# Swapping residues in an antibody against ThiS

The target is the sulfur carrier protein ThiS, and the binder is an antibody Fv with a heavy and a light chain.

Target sequence: MIAIKVNQEDHHILENITLQEFVENLKIQTNGIAIAINNTVVKKTDWSSRLLQNNDDILIIKSTQGG

Starting design: VH: QVQLVQSGAELKKPGASVKLSCKASGYIFTDNAISWVKQATGQGLEWIGEIIPFFDKAYYNEKFKGRATLTADKSTSTAYMELRSLRSEDSAVYFCARIDLILGMDIWGTGTTVTVSS VL: DIQMTQSPSSLSASVGDRVTITCKASDHIDGLLAWYQQKPGQAPRLLISGASSLLTGVPSRFSGSGTGKDYTLTISSLQPEDFATYYCQQSYGSPWTFGGGTKVEIK

Modelled complex:
Amino acid sequence: MIAIKVNQEDHHILENITLQEFVENLKIQTNGIAIAINNTVVKKTDWSSRLLQNNDDILIIKSTQGG
Amino acid sequence: QVQLVQSGAELKKPGASVKLSCKASGYIFTDNAISWVKQATGQGLEWIGEIIPFFDKAYYNEKFKGRATLTADKSTSTAYMELRSLRSEDSAVYFCARIDLILGMDIWGTGTTVTVSS
Amino acid sequence: DIQMTQSPSSLSASVGDRVTITCKASDHIDGLLAWYQQKPGQAPRLLISGASSLLTGVPSRFSGSGTGKDYTLTISSLQPEDFATYYCQQSYGSPWTFGGGTKVEIK
């Protein structure tokens, strides 16, 4: 288990989860969202290769263009 | 409580510019984008664009691109919309609205009336 | 741009009536549709997000449904405070676009 923060709320998740997998489990529409991890934008093309790490601070913002 | 407080009514002549403000309180300003929406008198709603304060990035409806500029000041938690080269058809109420991740435009300002007359 | 065609543009109804307002998108929007209520001199109020999800504090007489391009707002038993203009809005594609509105008037 690792601890992460998503939109100011604490979450505990399994290790070796990608950003893509995490977002899919949220059951939200991914068209029109932007994501930053630790204050840095993660492009949608990088979601499947970005492994979530302990203490990652994730911000998900609704946007018309996506991140 | 979450609020968006908008600046007061504006009376402008054709060709002038106007800069409207939208001050946010009651939430973390950089957590959300802010939309701007136009409503001409007795008419429907038209989306102008959005500002994302966290990324300092704006996106525009193509109809308004080139005349509208959306900005944000993180230090005062205030979003701005500047509209240049005003015409009579720009006379409208302009709303700002917070964009919630799940709900969409969930919190709206009370609007700013802009009147453009010769 | 995704066009939102809302019908009817206006209707007259009595307190207690069932009211149905429709909204058709020019392309599939995957349920990314919101409904707003607006009274004169006020900002729009979000009633429903995601086609069918009622916001907290919105009376249960309001409901939304639809898939693909075709969406419906229903007021099961119209109350005096429901006389307003209603708008749909899609958030699937940029620019976000609104329906033309439906004015609900007292008969």
């Amino acid at each position: 288990m690792i601890a992460i923060k998503v939109n100011q709320e604490d979450h505990h998740i399994l290790e070796n989860i990608t950003l893509q997998e995490f977002v899919e489990n949220l059951k939200i529409q991914t068209n029109g969202i932007a994501i930053a991890i630790n204050n840095t934008v993660v492009k949608k093309t990088d979601w499947s290769s970005r492994l979530l790490q302990n203490n990652d601070d994730i911000l998900i913002i609704k946007s018309t263009q996506g991140g | 409580q979450v609020q968006l407080v908008q600046s007061g009514a504006e009376l402008k002549k054709p060709g002038a510019s106007v800069k409207l403000s939208c001050k946010a309180s009651g939430y973390i300003f950089t957590d959300n984008a802010i939309s701007w929406v136009k409503q001409a008198t007795g008419q429907g709603l038209e989306w102008i664009g959005e500002i994302i304060p966290f990324f300092d990035k704006a996106y525009y409806n193509e109809k308004f691109k080139g005349r509208a500029t959306l900005t944000a000041d993180k230090s005062t938690s205030t979003a701005y919309m500047e509209l240049r080269s005003l015409r009579s058809e720009d006379s409208a109420v302009y709303f700002c609205a917070r964009i919630d991740l799940i709900l969409g435009m969930d919190i709206w300002g009370t609007g700013t009336t802009v009147t453009v007359s010769s | 741009d995704i066009q939102m065609t809302q019908s009817p543009s206006s209707l007259s109804a009595s307190v207690g009536d069932r009211v149905t307002i429709t909204c058709k998108a020019s392309d599939h929007i995957d349920g990314l549709l919101a409904w707003y209520q607006q009274k004169p001199g006020q900002a729009p109020r979000l009633l429903i997000s995601g086609a069918s999800s009622l916001l907290t504090g919105v009376p249960s007489r309001f409901s939304g449904s639809g898939t693909g391009k075709d969406y419906t707002l229903t007021i099961s038993s119209l109350q005096p405070e429901d006389f307003a203009t209603y708008y749909c809005q899609q958030s699937y594609g940029s620019p976000w676009t609104f329906g033309g509105g439906t004015k609900v008037e007292i008969k």

All structures and binding effects here, however plausible, are computed rather than measured. Residues are numbered sequentially along each chain, not by an antibody scheme.

In the starting design, heavy Phe54 and Phe55 in CDR-H2 cover a largely nonpolar patch that includes target Ala34, Ala36, Val41 and Leu59. Nearby, heavy Glu50 hydrogen bonds to target Ser63 and Thr64, close to the C-terminus. CDR-H3 lies against target Ile60 and Lys62, and CDR-H1 meets target Gln8. The light chain reaches target Gln29, Asn31, Lys62, Thr64 and Gln65.

Each round makes its swaps on the baseline, the best design so far, and is judged against it.

## Round 1: heavy Asp31 to Asn, heavy Glu50 to Thr

Q: Do these swaps leave predicted affinity intact?

A: No, it drops sharply. Heavy Asp31 hydrogen bonds to target Gln8, and heavy Glu50 to target Ser63 and Thr64, including the Thr64 backbone. A short, neutral threonine may be unable to replace that network. The variant cannot be placed reliably, however, and either swap could be responsible.

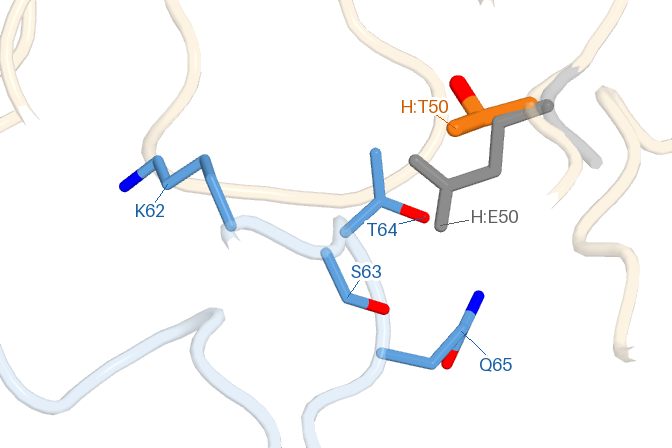
Heavy Glu50 to Thr, laid onto the baseline pose near target Ser63 and Thr64, with the old side chain gray, the new one orange and target residues blue. Only one of the repeated predictions is pictured each time, with dashes for its possible hydrogen bonds; the text counts only contacts that most of the models share.

## Round 2: heavy Phe55 to Leu, heavy Leu101 to Phe

Q: Do these swaps make a better binder?

A: No, it is predicted to be about the same. Heavy Phe101 keeps leucine's contacts with target Ile60 and Lys62 and adds target Asn7 and Ile28. Heavy Leu55 only grazes target Val41, whereas phenylalanine also covers Ala34 and Ala36. Heavy Glu50 loses its bond to target Ser63. Gains and losses may cancel.

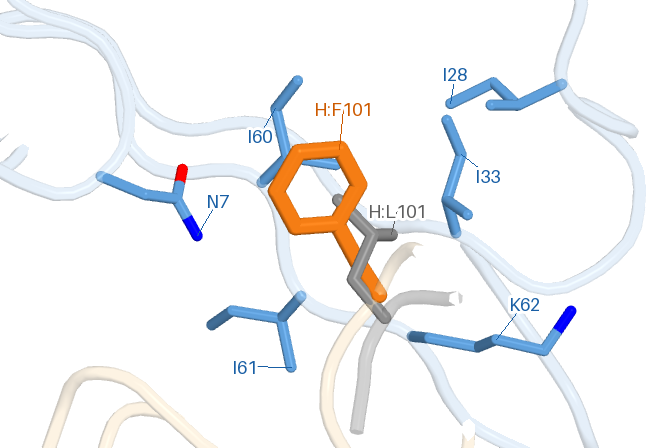
Heavy Leu101 to Phe, with target Asn7, Ile28, Ile60 and Lys62.

## Round 3: heavy Tyr59 to Trp, light Ser94 to Phe

Q: Does this variant bind more tightly than the baseline?

A: No, modelled binding is essentially unchanged. Heavy Trp59 rests against target Gln65, as tyrosine does. Light Phe94 trades serine's hydrogen bond to Gln65 for packing against it and target Thr64, while light Trp96 loses touch with target Lys62. This polar stretch seems to accept larger rings without rewarding them.

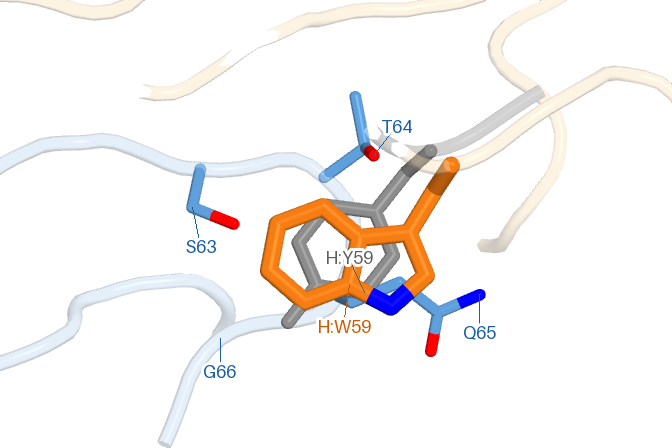
Heavy Tyr59 to Trp, with target Thr64 and Gln65.

## Round 4: heavy Glu50 to Met, heavy Phe54 to Ser

Q: Better binder, worse binder, or equivalent?

A: Much worse, by prediction, and no dependable pose emerges. Methionine has roughly glutamate's length but lacks the carboxylate that bonds to target Ser63 and Thr64. Serine removes the ring lying on target Ala36, Asn39 and Leu59. Either loss could explain the result.

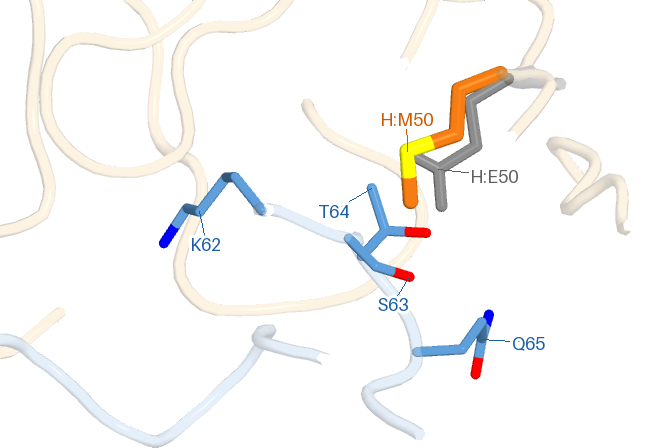
Heavy Glu50 to Met, laid onto the baseline pose near target Ser63 and Thr64.

## Round 5: heavy Leu101 to Tyr

Q: Does this swap leave predicted affinity intact?

A: It actually increases it, and heavy Tyr101 joins the baseline. The ring keeps target Ile60, gives up Lys62 and reaches target Asn7 and Ile28. A broad ring with a polar tip plausibly suits these isoleucines and their neighboring amide.

Elsewhere, heavy Ile52 gains contact with target Ser63, while heavy Glu50 loses its bond to that serine. Heavy Phe55 leaves target Ala36, and light Trp96 leaves target Lys62.

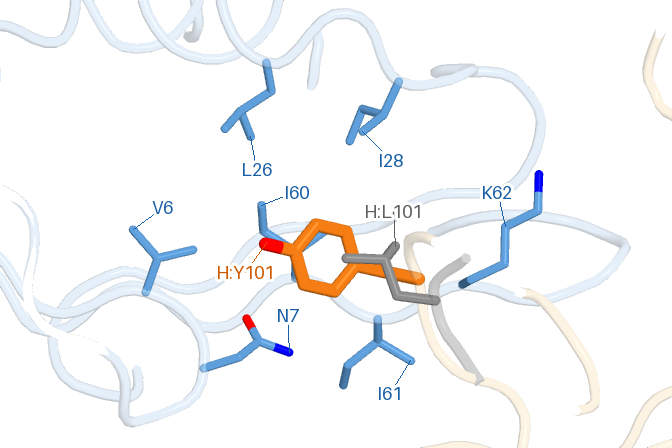
Heavy Leu101 to Tyr, with target Asn7, Ile28, Ile60 and Lys62.

## Round 6: heavy Ile28 to Ala, heavy Glu50 to Lys

Q: Do these swaps make a better binder?

A: No, a far worse one is predicted, with no trustworthy pose. Alanine shortens the side chain touching target Gln8. Lysine reverses the charge beside target Thr64 and cannot accept hydrogen bonds as glutamate does. Every replacement of heavy Glu50 so far accompanies a large drop, which implicates it, although each comes with a second swap.

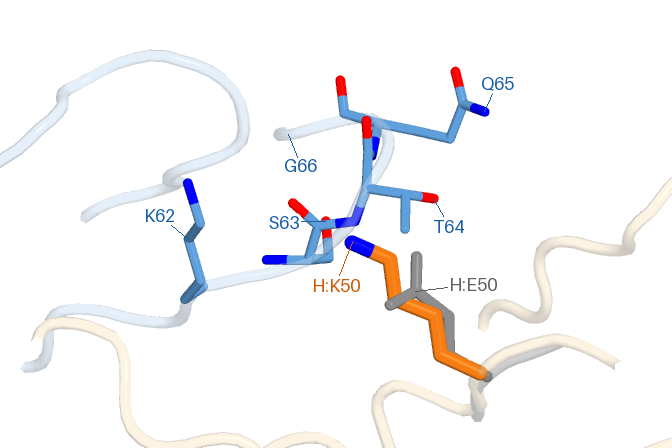
Heavy Glu50 to Lys, laid onto the baseline pose near target Lys62, Ser63 and Thr64.

## Round 7: heavy Thr30 to Tyr, heavy Asp31 to His

Q: Does this variant bind more tightly than the baseline?

A: Yes, it is predicted to, and both swaps are kept. Heavy His31 packs against target Gln8 and Leu59, where aspartate bonds to the first and touches the second. Heavy Tyr30, like threonine, only brushes Leu59, and heavy Ile52 loses contact with target Ile61. A polar ring may suit the boundary between amide and leucine, but this round cannot divide the credit.

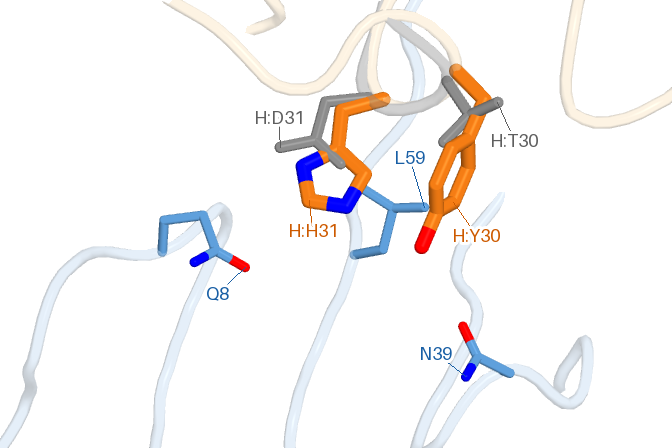
Heavy Asp31 to His and heavy Thr30 to Tyr, with target Gln8, Asn39 and Leu59.

## Round 8: heavy Phe54 to His

Q: Better binder, worse binder, or equivalent?

A: Far worse in the model. Heavy His54 keeps target Leu59 and Ile61 but loses Ala36 and Asn39. New contacts from heavy Phe55 to target Ile61 and heavy Tyr101 to target Lys62 do not make up for it. The smaller, more polar ring probably covers this hydrophobic patch poorly.

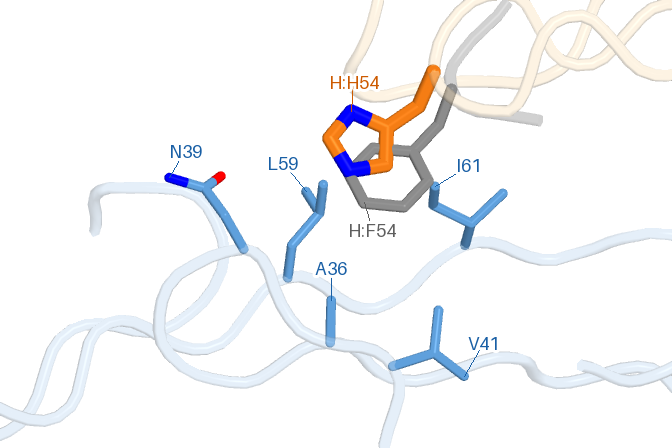
Heavy Phe54 to His, with target Ala36, Asn39, Leu59 and Ile61.

## Round 9: heavy His31 to Asp

Q: Does this swap leave predicted affinity intact?

A: No, it drops. Heavy Asp31 still touches target Leu59, but it loses histidine's packing on Gln8 and does not recover the original hydrogen bond. This isolates a benefit of heavy His31 when heavy Tyr30 is present. The tyrosine's own contribution remains unknown.

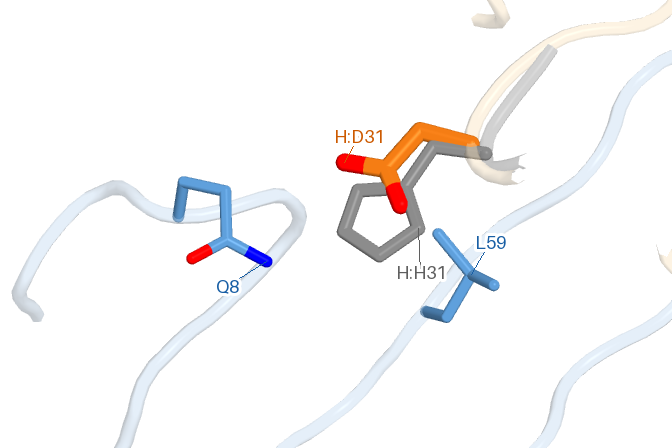
Heavy His31 to Asp, with target Gln8 and Leu59.

## Round 10: heavy Ile28 to Thr, light Leu32 to Ala

Q: Do these swaps make a better binder?

A: No, the prediction is much the same. Heavy Thr28 replaces packing on target Gln8 with a hydrogen bond. Light Ala32 still touches target Gln29, and heavy Phe55 picks up target Ile61. Neither glutamine appears to need a large hydrophobic partner at these positions.

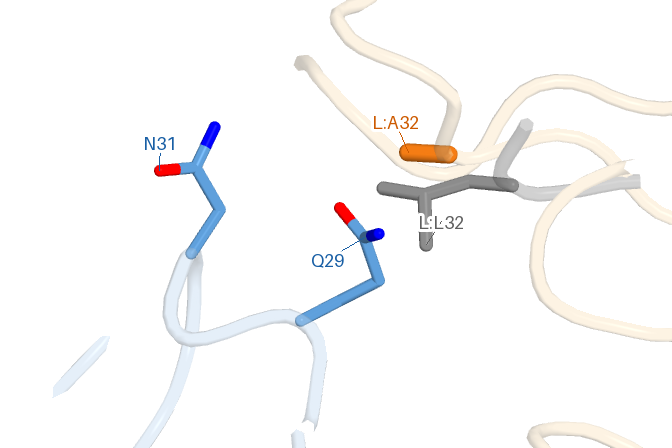
Light Leu32 to Ala, with target Gln29 and Asn31.

## Round 11: heavy Phe55 to Glu

Q: Does this variant bind more tightly than the baseline?

A: No, computed binding is weaker. Phenylalanine covers target Ala34 and Val41, whereas glutamate hardly reaches Ala34, leaving heavy Phe54 to pick up Val41. These nonpolar side chains offer a carboxylate no partner, which probably makes the charge costly.

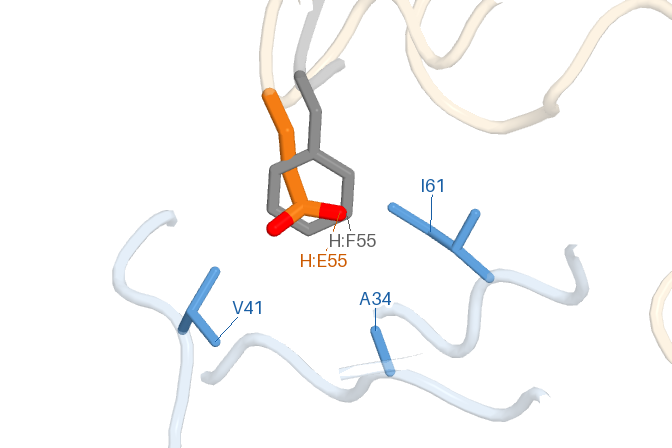
Heavy Phe55 to Glu, with target Ala34, Val41 and Ile61.

## Round 12: heavy Tyr101 to His, light Trp96 to Gly

Q: Better binder, worse binder, or equivalent?

A: A much worse binder is predicted. Heavy His101 keeps target Ile60 and adds a hydrogen bond to Asn7, but loses target Ile28. Light Gly96 abandons tryptophan's packing on target Thr64. Light Ser94 gains packing on target Gln65, while light Tyr92 loses its backbone bond to target Asn31. Lost aromatic surface is a likely cause, though the swaps cannot be judged separately.

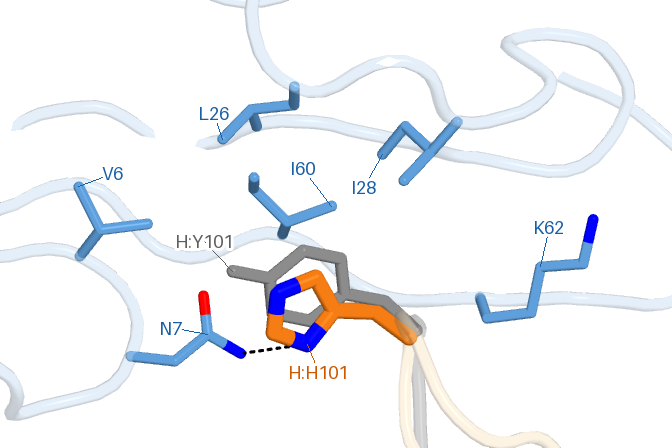
Heavy Tyr101 to His, with target Asn7, Ile28 and Ile60.

## Round 13: light Leu32 to Asn, light Tyr92 to Glu

Q: Do these swaps leave predicted affinity intact?

A: They raise it, and both enter the baseline. Light Asn32 lies against target Gln29, as leucine does, and light Glu92 keeps the backbone hydrogen bond to target Asn31. These unchanged contacts do not explain the gain. Polar side chains may suit this amide-rich loop, but neither swap is tested alone.

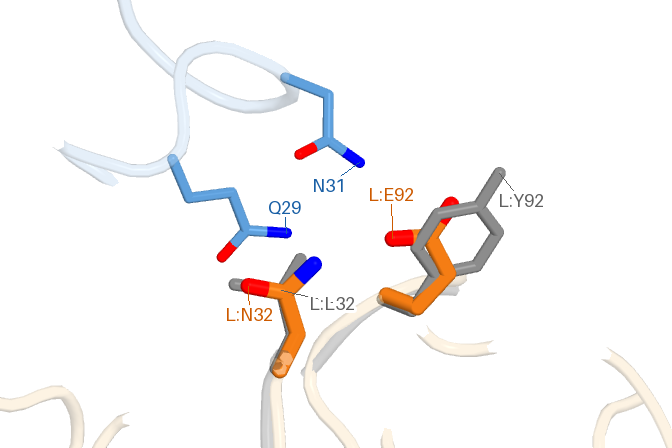
Light Leu32 to Asn and light Tyr92 to Glu, with target Gln29 and Asn31.

## Round 14: heavy Tyr59 to Asn, light Ser94 to Gln

Q: Do these swaps make a better binder?

A: No, a worse one is expected. Heavy Asn59 keeps contact with target Gln65 and adds a hydrogen bond to it. Light Gln94 retains serine's bond to Gln65 and also touches target Thr64. Contacts are gained, so they offer no clear reason for the decline.

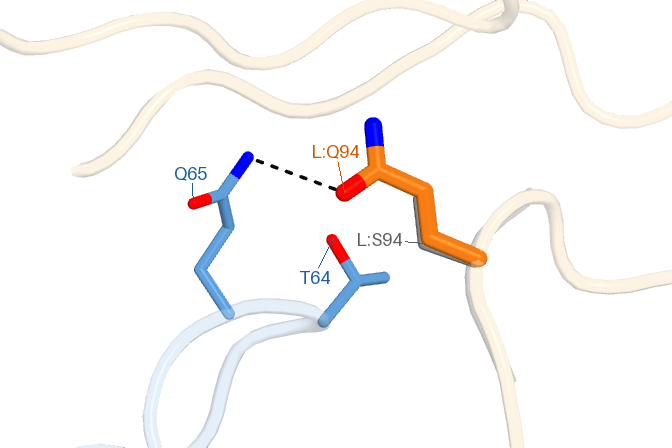
Light Ser94 to Gln, with target Thr64 and Gln65.

## Round 15: heavy Tyr59 to Asn

Q: Does this variant bind more tightly than the baseline?

A: No, predicted binding is essentially unchanged. Heavy Asn59 rests on target Gln65 as tyrosine does, this time without a hydrogen bond. The previous round's decline therefore points to light Gln94, alone or in combination with heavy Asn59. Size alone is an unlikely cause, since light Phe94 is tolerated in round 3.

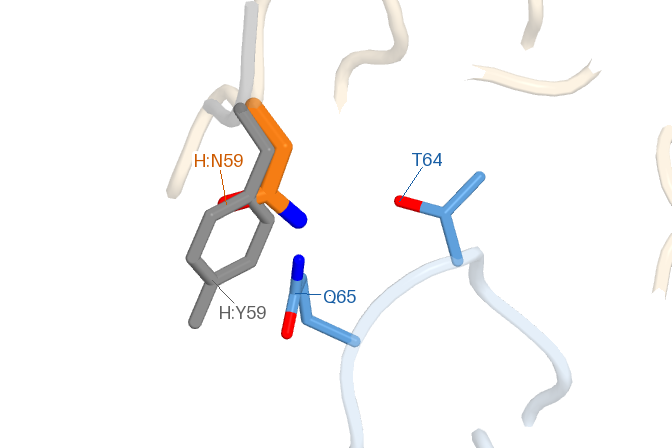
Heavy Tyr59 to Asn, with target Thr64 and Gln65.

## Round 16: heavy Ile99 to Val, light Ser94 to Gly

Q: Better binder, worse binder, or equivalent?

A: Equivalent, by prediction. Heavy Val99 is slightly smaller but still meets target Lys62. Light Gly94 loses the bond to target Gln65 and only skims Thr64, while light Trp96 gains contact with target Ser63. The serine's hydrogen bond appears dispensable in this setting.

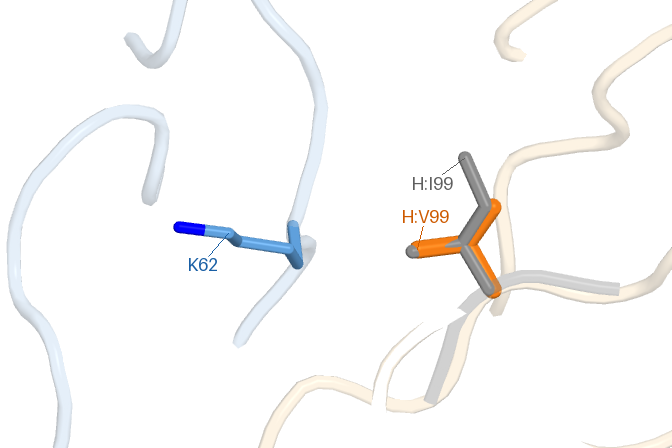
Heavy Ile99 to Val, with target Lys62.

## The final design

The best design comes from round 13 and carries heavy Tyr30, His31 and Tyr101 with light Asn32 and Glu92. It is predicted to bind far better than the starting design, and its interface is modelled with confidence.

Final design: VH: QVQLVQSGAELKKPGASVKLSCKASGYIFYHNAISWVKQATGQGLEWIGEIIPFFDKAYYNEKFKGRATLTADKSTSTAYMELRSLRSEDSAVYFCARIDYILGMDIWGTGTTVTVSS VL: DIQMTQSPSSLSASVGDRVTITCKASDHIDGNLAWYQQKPGQAPRLLISGASSLLTGVPSRFSGSGTGKDYTLTISSLQPEDFATYYCQQSEGSPWTFGGGTKVEIK

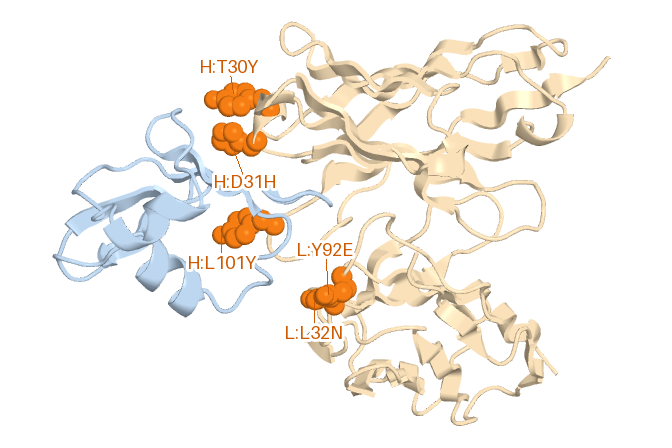
The final complex, with the target pale blue, the binder pale orange and side chains that differ from the start as orange spheres.

## What ThiS wants from a binder

The predictions favor hydrophobic cover over the target's strands: heavy Phe54 on target Ala36, Leu59 and Ile61, and heavy Phe55 on target Ala34 and Val41. They also favor rings with some polarity on mixed surfaces, with heavy Tyr101 spanning target Asn7, Ile28 and Ile60, and heavy His31 against target Gln8 and Leu59.

At target Thr64, they support keeping heavy Glu50 for its hydrogen bonds and light Trp96 for packing, although that evidence comes only from paired swaps. Light Asn32 and Glu92 are favored as a polar pair by target Gln29 and Asn31. Heavy position 59 looks permissive, and heavy 28 and 99 tolerate modest changes in paired swaps.

The predictions argue against polar replacements at heavy 54, a negative charge at heavy 55, a return to aspartate at heavy 31, and glutamine at light 94 alongside heavy Asn59. An extra hydrogen bond is not by itself a sign of better predicted binding.